# Edits to a helical minibinder against nucleoside-triphosphatase THEP1

Target, THEP1 from Alcaligenaceae: MNDEYTGIPAAAILHDSQDHSDELLLRFAMQLKRQGLRVHGVVQAPQTLSATGARQMGIIDLADGSRLSISQDRGAGARGCCVDPGALAEASIILRRACEQGADLVVVNRFGTLETEGGGFASDLLALMSADIPVLTVVERKYLAGWRRFTGGMAAELPPSAESLREWYASLPRECEAGLEQAGEPSIRPLS

Starting binder, 63 residues: SEEEYERALEALFELQRVLFKKLRKTKDKEEKKKYRELLEEVFNLRKEVIKAIHEYEARQAKQ

Folding the sequences together gives this model.
């Protein structure tokens, strides 16, 4: 028996530079959205500086482009993982709504320290994967072991290129039966 | 013990794998709901096990 797709419909971009993977994720999501697919989730917002020089970080809701500030901090002795709990809660609502409504792809800006410990977006990611909704996120190499534990080794790990993302998404088993395909067109999937 | 936690974690990963396979195969709405609930329970147990492993690692690093 050959399991050319034995995993869950989830993937992480293996990231060495945050800026490029964040842009890749956004561009891929928007490309699918322009094709008419239901794409939801959150991406990293561009980092900016306040008038006082503090780093300001946020995430962007793909549904309407609105920004949620998750930022922190000034870097003066504070640790860099100071995340606004309210912003996390708002983003989690975005992900849960996508799970309830269904989606062709949900993007989650990062899988990092919080998620390796079962916090952050971990519960939302599980819900999406349990609903068989394709999920794409970004993982730094140091969190790769945590990602593998979280997914049970059943998810894909992708080099940071547009081609790898497209190939991964094209390889997913589209649920023909869920839509009760009426097409005589053999443009389906994969499968063998 | 630490070995017991590792065995539990491995078992929970395997159980997750089995549950995802069942969820992908079933079309029945009630069975899907049951498998999702079981996956949530497995996730919560894994979270506890991972936390215990992290506490052990933190004690090691405190030397």
């Amino acid at each position: 028996m050959n399991d050319e797709y034995t995993g869950i419909p989830a993937a992480a971009i293996l990231h060495d530079s945050q800026d490029h993977s964040d842009e890749l994720l956004l561009r891929f999501a928007m490309q699918l959205k322009r094709q008419g697919l239901r794409v939801h989730g959150v991406v990293q917002a561009p980092q900016t500086l306040s008038a006082t020089g503090a780093r300001q970080m946020g995430i962007i809701d793909l549904a309407d482009g609105s920004r949620l500030s998750i930022s922190q901090d000034r870097g003066a002795g504070a640790r860099g993982c100071c995340v606004d709990p309210g912003a996390l809660a708002e983003a989690s609502i975005i992900l849960r709504r996508a799970c309830e409504q269904g989606a062709d792809l949900v993007v989650v800006n990062r899988f990092g320290t919080l998620e390796t410990e079962g916090g952050g977006f971990a519960s939302d990611l599980l819900a999406l994967m349990s609903a068989d909704i394709p999920v794409l996120t970004v993982v730094e190499r140091k969190y790769l072991a945590g990602w593998r534990r979280f997914t049970g080794g059943m998810a894909a790990e992708l080099p940071p290129s547009a081609e790898s993302l497209r190939e991964w998404y094209a390889s997913l088993p589209r649920e023909c039966e869920a839509g009760l395909e009426q097409a005589g067109e053999p443009s389906i999937r994969p499968l063998s | 013990s630490e070995e017991e936690y590792e065995r539990a974690l491995e078992a929970l990963f395997e159980l997750q794998r089995v549950l995802f396979k069942k969820l992908r195969k079933t079309k029945d709405k009630e069975e899907k709901k049951k498998y999702r609930e079981l996956l949530e329970e497995v996730f919560n147990l894994r979270k506890e096990v991972i936390k215990a492993i992290h506490e052990y690692e933190a004690r090691q690093a405190k030397q």

The target site comprised helical residues, including Glu117, Leu126, Met129, Ser130, Arg149 and Phe150, and loop residues, including Ile8, Pro9, Gly118, Asp132, Gly152 and Met154. The starting binder could not be placed on the target with confidence. All structures, and all judgements of how an edit affected binding, came from computation rather than experiment.

## Glu10 to Asp, Phe20 to Trp and Lys27 to Ser

This mutant scored far above the starting binder and became the parent sequence. It adopted a defined pose, with Trp20, in the first helix, resting against target Ile8, Leu126, Met129, Ser130 and Met154. Asp10 and the loop residue Ser27 made no consistent target contact. The larger indole plausibly suited this mostly nonpolar patch, although its contribution was not isolated.

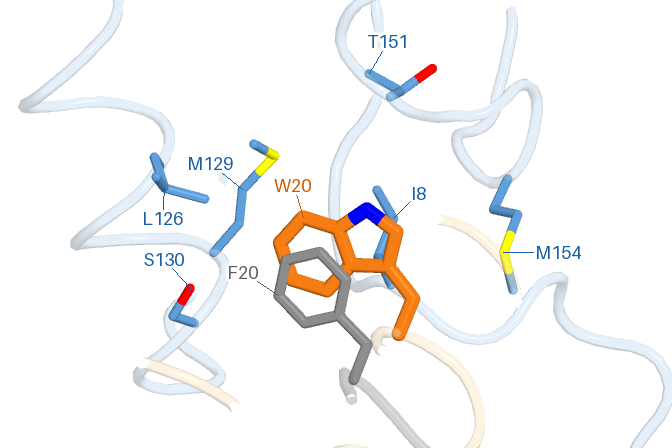
Binder Phe20 to Trp beside target Ile8, Leu126, Met129, Ser130 and Met154, with the old side chain gray, the new one orange and target residues blue. Here and below, any dashes link polar atoms that lie close in one sampled model; the text counts only contacts that most of the models share.

## Leu23 to Phe and Arg36 to Ala

Predicted binding was much weaker, and no reliable pose remained. Both original residues had lain against target Ser130, and Arg36, in the second helix, had hydrogen-bonded to its backbone. Alanine cannot supply that side-chain bond, and phenylalanine may have crowded the serine.

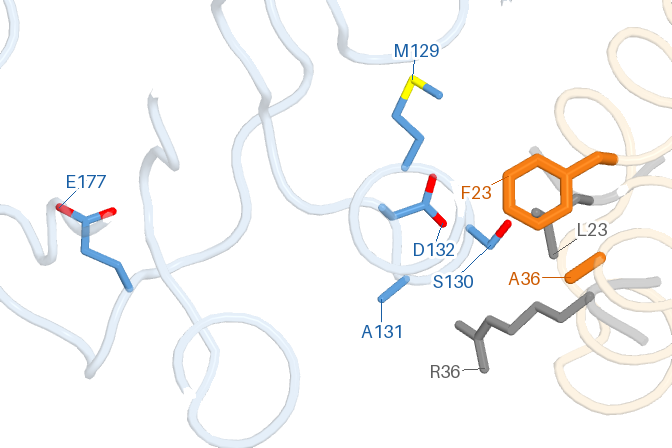
Binder Leu23 to Phe and Arg36 to Ala near target Met129, Ser130 and Asp132.

## Lys32 to Val, Arg36 to Gly and Leu39 to His

These edits were predicted to be severely damaging and left the placement uncertain. They removed the side chains behind two polar links, the Lys32 salt bridge to target Asp132 and the Arg36 bond to target Ser130. Glycine may also have loosened the second helix. Leu39 had only grazed target Leu126 and Ser130.

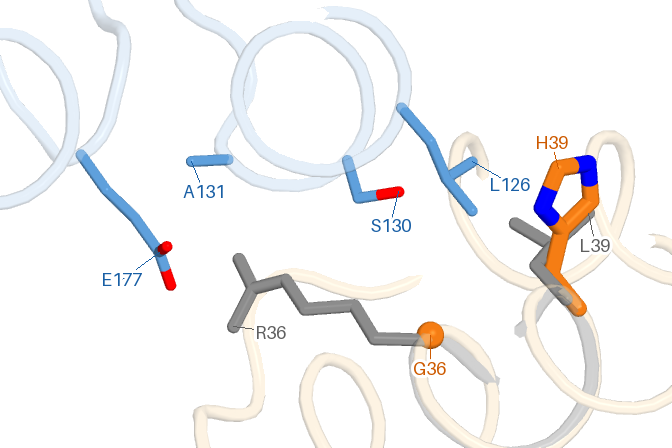
Binder Leu39 to His and Arg36 to Gly, overlaid on the parent pose near target Leu126 and Ser130.

## Gln16 to Arg and Arg36 to Leu

The mutant scored far below the parent sequence and lacked a dependable pose. Gln16, in the first helix, had hydrogen-bonded to the backbone of target Phe150. Arginine there would bring extra length and a positive charge near target Arg149, while Leu36 could not renew the bond to target Ser130.

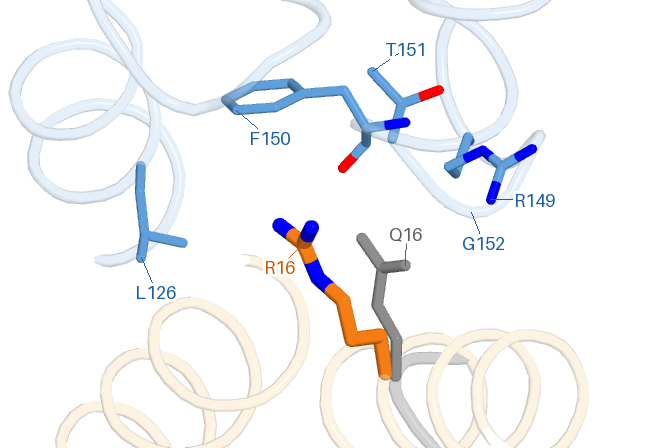
Binder Gln16 to Arg, overlaid on the parent pose near target Arg149, Phe150 and Gly152.

## Gln16 to Asp, Lys21 to Gln and Arg46 to Lys

A large loss of predicted binding followed, with no settled pose. Aspartate is shorter than glutamine and normally cannot donate a hydrogen bond, so it probably could not engage the backbone of target Phe150. The other edits altered Lys21, which had touched target Met154, and Arg46, which had packed against target Arg149 and bonded to its backbone.

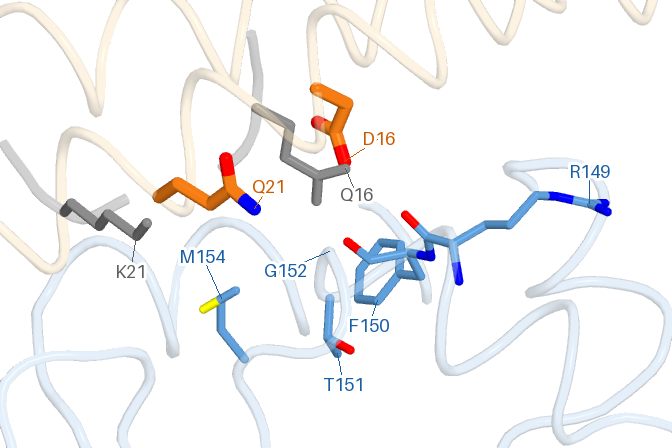
Binder Gln16 to Asp and Lys21 to Gln near target Phe150, Gly152 and Met154.

## Leu9 to Val and Glu40 to Asp

The pair was predicted to be highly damaging, and the pose became unreliable. Leu9 had only brushed target Arg149, and Glu40 target Leu126, so the contacts did not explain the result. Both replacements favor helices less, which may have mattered.

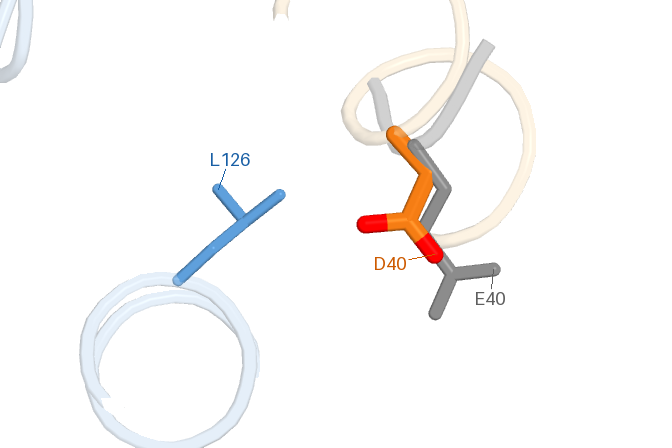
Binder Glu40 to Asp beside target Leu126.

## Phe13 to Tyr, Lys21 to Ile and Arg24 to Phe

This combination scored well below the parent sequence, without a trustworthy pose. Phe13 had packed against target Arg149 and Gly152, and Lys21 against target Met154. Arg24 had bonded to the backbone of target Gly7, touched target Pro9 and formed a salt bridge with target Asp132. With three first-helix contacts altered, the cause could not be assigned.

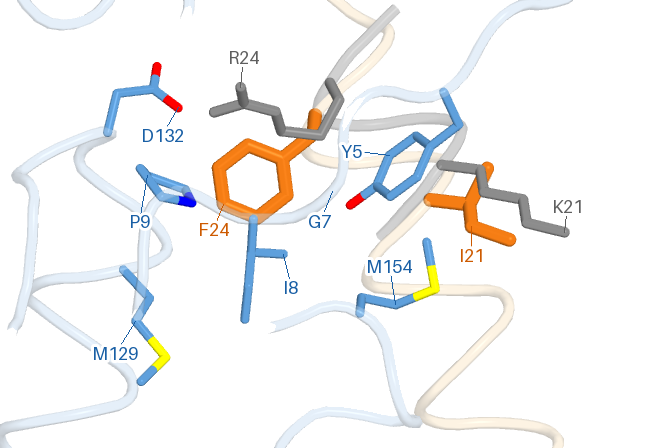
Binder Arg24 to Phe and Lys21 to Ile near target Gly7, Pro9, Asp132 and Met154.

## Arg24 to Asn and Leu39 to Val

Predicted binding was far weaker, and the binder's position was unresolved. Short, neutral asparagine could not form the salt bridge to target Asp132 and offered little surface for packing on target Pro9. Valine at the marginal position 39 may also have strained the helix.

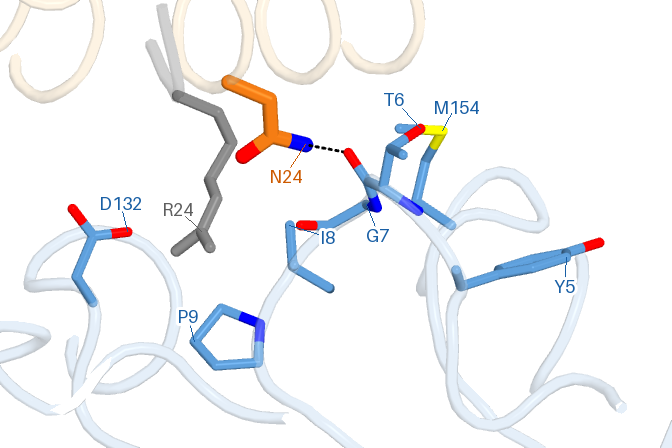
Binder Arg24 to Asn near target Gly7, Ile8, Pro9 and Asp132.

## Arg17 to Tyr and Arg36 to Leu

These edits were predicted to be very damaging, again leaving no credible pose. Arg17 had bonded to the backbone of target Gly152 and lain against that residue and target Met154, where a rigid ring might fit poorly. Leu36 once more removed the donor to target Ser130.

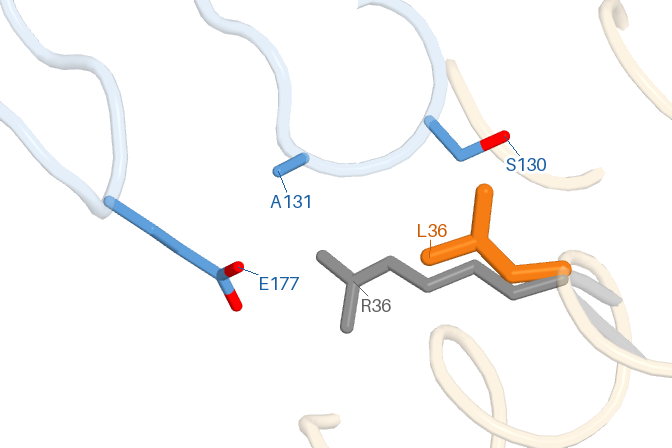
Binder Arg36 to Leu, overlaid on the parent pose near target Ser130 and Ala131.

## Arg46 to Gln and Lys47 to Arg

The pair was predicted to be tolerated, scoring about level with the parent sequence, which was retained. Gln46 lacked the backbone bond to target Arg149 and scarcely reached it, while Arg47 preserved the packing on target Gly118. New contacts may have compensated: binder Gln16 bonded to the backbone of target Gly152, and binder Phe43 met target Gly118 and Ala122.

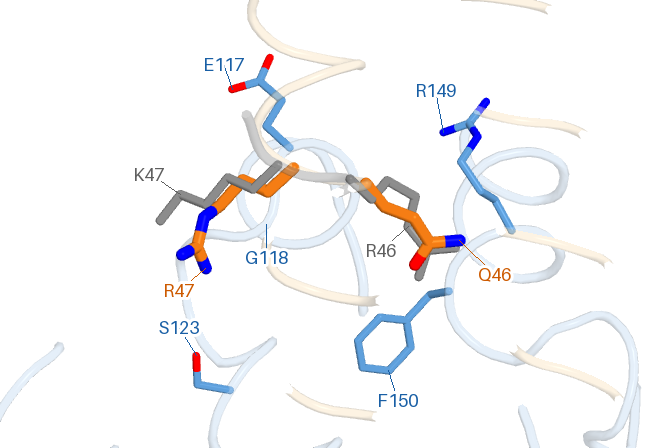
Binder Lys47 to Arg and Arg46 to Gln near target Glu117, Gly118 and Arg149.

## Leu23 to Ile and Arg46 to Ile

This mutant scored far below the parent sequence and could not be placed reliably. Since the bond from position 46 to target Arg149 had just appeared dispensable, its loss was an incomplete explanation. Isoleucine branches close to the backbone, which may have disturbed the helices or the fit of position 23 against target Ser130.

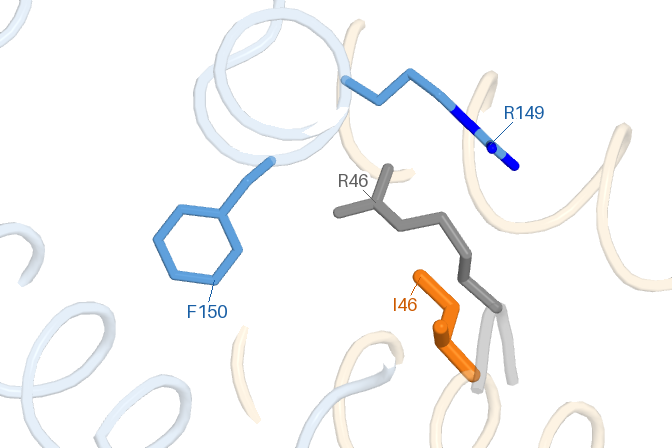
Binder Arg46 to Ile beside target Arg149 and Phe150.

## Phe13 to Met, Lys21 to Gln and Phe43 to Leu

Predicted binding was much weaker, although a pose persisted. Met13 kept target Arg149 but lost Gly152, and Gln21 still touched target Met154. Leu43 kept target Phe150 but exchanged Leu126 for Gly118, Ala122 and Ser123. Binder Gln16, Leu39 and Glu40 gained packing, whereas Trp20 lost target Met154, suggesting that the added contacts could not offset a poorer fit along the target loop.

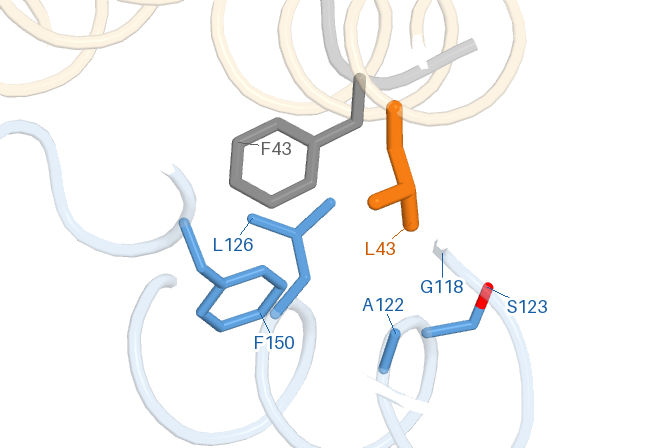
Binder Phe43 to Leu near target Gly118, Ala122, Leu126 and Phe150.

## Gln16 to Val and Arg17 to Asn

The two edits were predicted to be strongly damaging. Asn17 reproduced the contacts of arginine, but Val16 merely packed on target Gly152, without the bond to target Phe150. Binder Trp20 bonded to that backbone instead, and binder Arg46 lost its bond to target Arg149. The rearrangement pointed tentatively to the loss of Gln16.

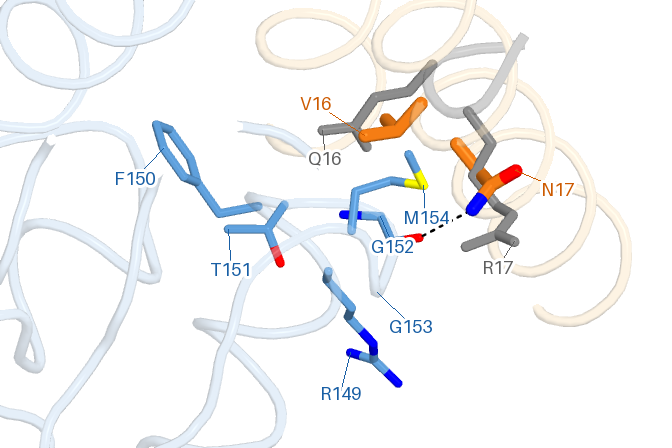
Binder Arg17 to Asn and Gln16 to Val near target Phe150, Gly152 and Met154.

## Arg24 to Phe and Phe43 to Gln

This pair was predicted to be advantageous, and the mutant became the new parent sequence. Phe24 gave up the polar bonds of arginine and packed on target Ile8, Pro9 and Asp132, plausibly extending the nonpolar contact around binder Trp20. Gln43 retained target Leu126 and Phe150. Binder Glu40 settled against target Leu126, while binder Lys32 lost its salt bridge. Neither edit was isolated, but the earlier loss with Phe24 evidently depended on its accompanying residues.

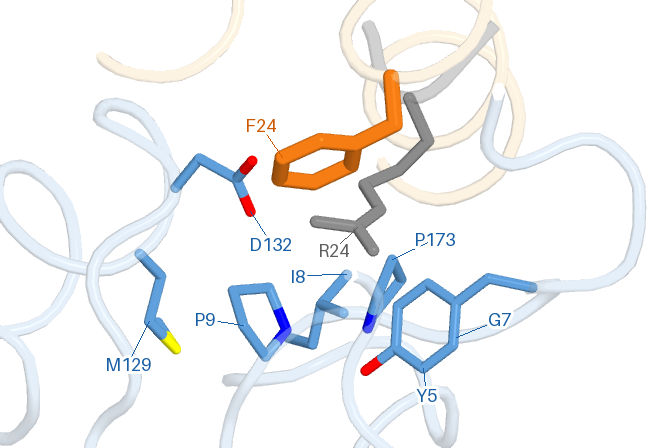
Binder Arg24 to Phe beside target Ile8, Pro9, Met129 and Asp132.

## Gln16 to Leu and Lys21 to Ile

The mutant scored far below the new parent sequence, with no convincing pose. Leucine approximates glutamine in size but has no amide to bond with the backbone of target Phe150. Isoleucine also replaced the flexible lysine chain that had rested on target Met154.

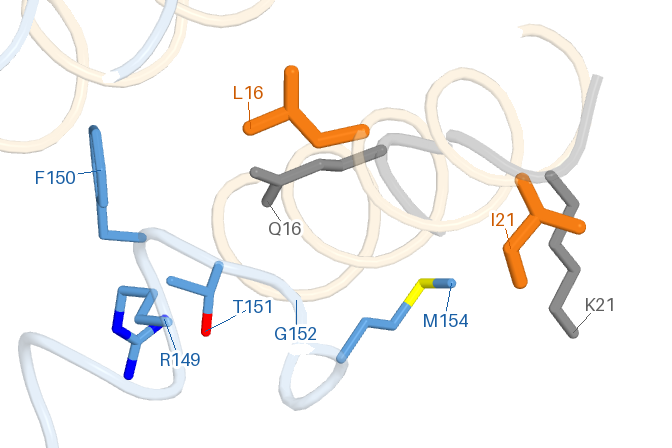
Binder Gln16 to Leu and Lys21 to Ile, overlaid on the parent pose near target Phe150 and Met154.

## Gln16 to Met, Leu23 to Ile and Leu39 to Gly

Predicted binding was far weaker. Met16 lost the bond to target Phe150, Ile23 barely reached target Ser130, and Gly39 only skimmed target Leu126. Binder Trp20 shifted from target Ser130 and Met154 toward Phe150 and Thr151, and binder Arg36 lost its backbone bond. The restored Lys32 salt bridge apparently could not compensate.

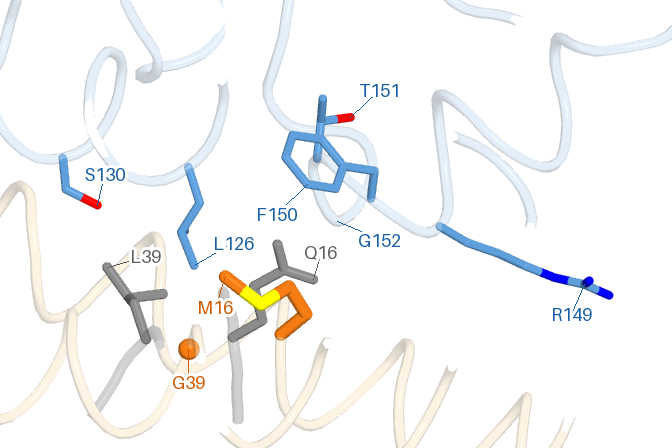
Binder Gln16 to Met and Leu39 to Gly near target Leu126, Ser130 and Phe150.

## The design and its interface

The best design carried Glu10 to Asp, Phe20 to Trp, Arg24 to Phe, Lys27 to Ser and Phe43 to Gln. It scored far above the start, with a confidently predicted interface.

Final binder: SEEEYERALDALFELQRVLWKKLFKTSDKEEKKKYRELLEEVQNLRKEVIKAIHEYEARQAKQ

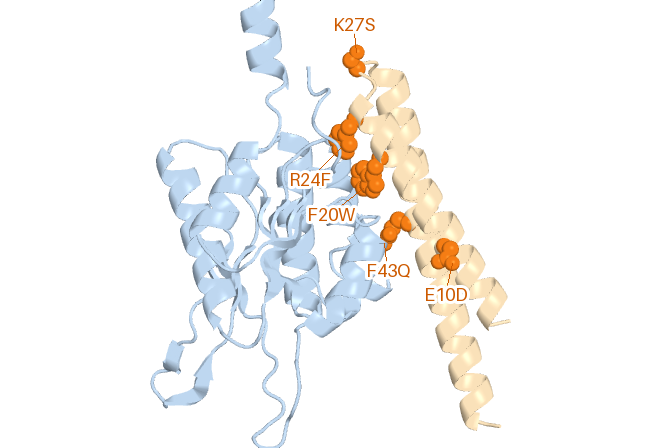
The final complex, with the target pale blue, the binder pale orange and side chains differing from the start as orange spheres.

The predictions favored a large aromatic at binder position 20, spanning target Ile8, Leu126, Met129, Ser130 and Met154, with Phe24 beside it on target Ile8 and Pro9. Around these they favored polar side chains bonded to the target backbone: Gln16 to Phe150, Arg17 to Gly152 and Arg36 to Ser130. Salt bridges to target Asp132 appeared dispensable.

Binder Phe13, Lys21 and Leu23 supplied flanking packing. Along the second helix, polar Glu40 and Gln43 sufficed against target Leu126, positions 46 and 47 tolerated a paired polar exchange, and Ile50 and His54 reached target Glu117.

The predictions argued against replacing binder Gln16 or Arg36, and against introducing glycine, valine or isoleucine at the helical positions tried. Every mutant contained several edits, so these preferences remain inferences from combinations.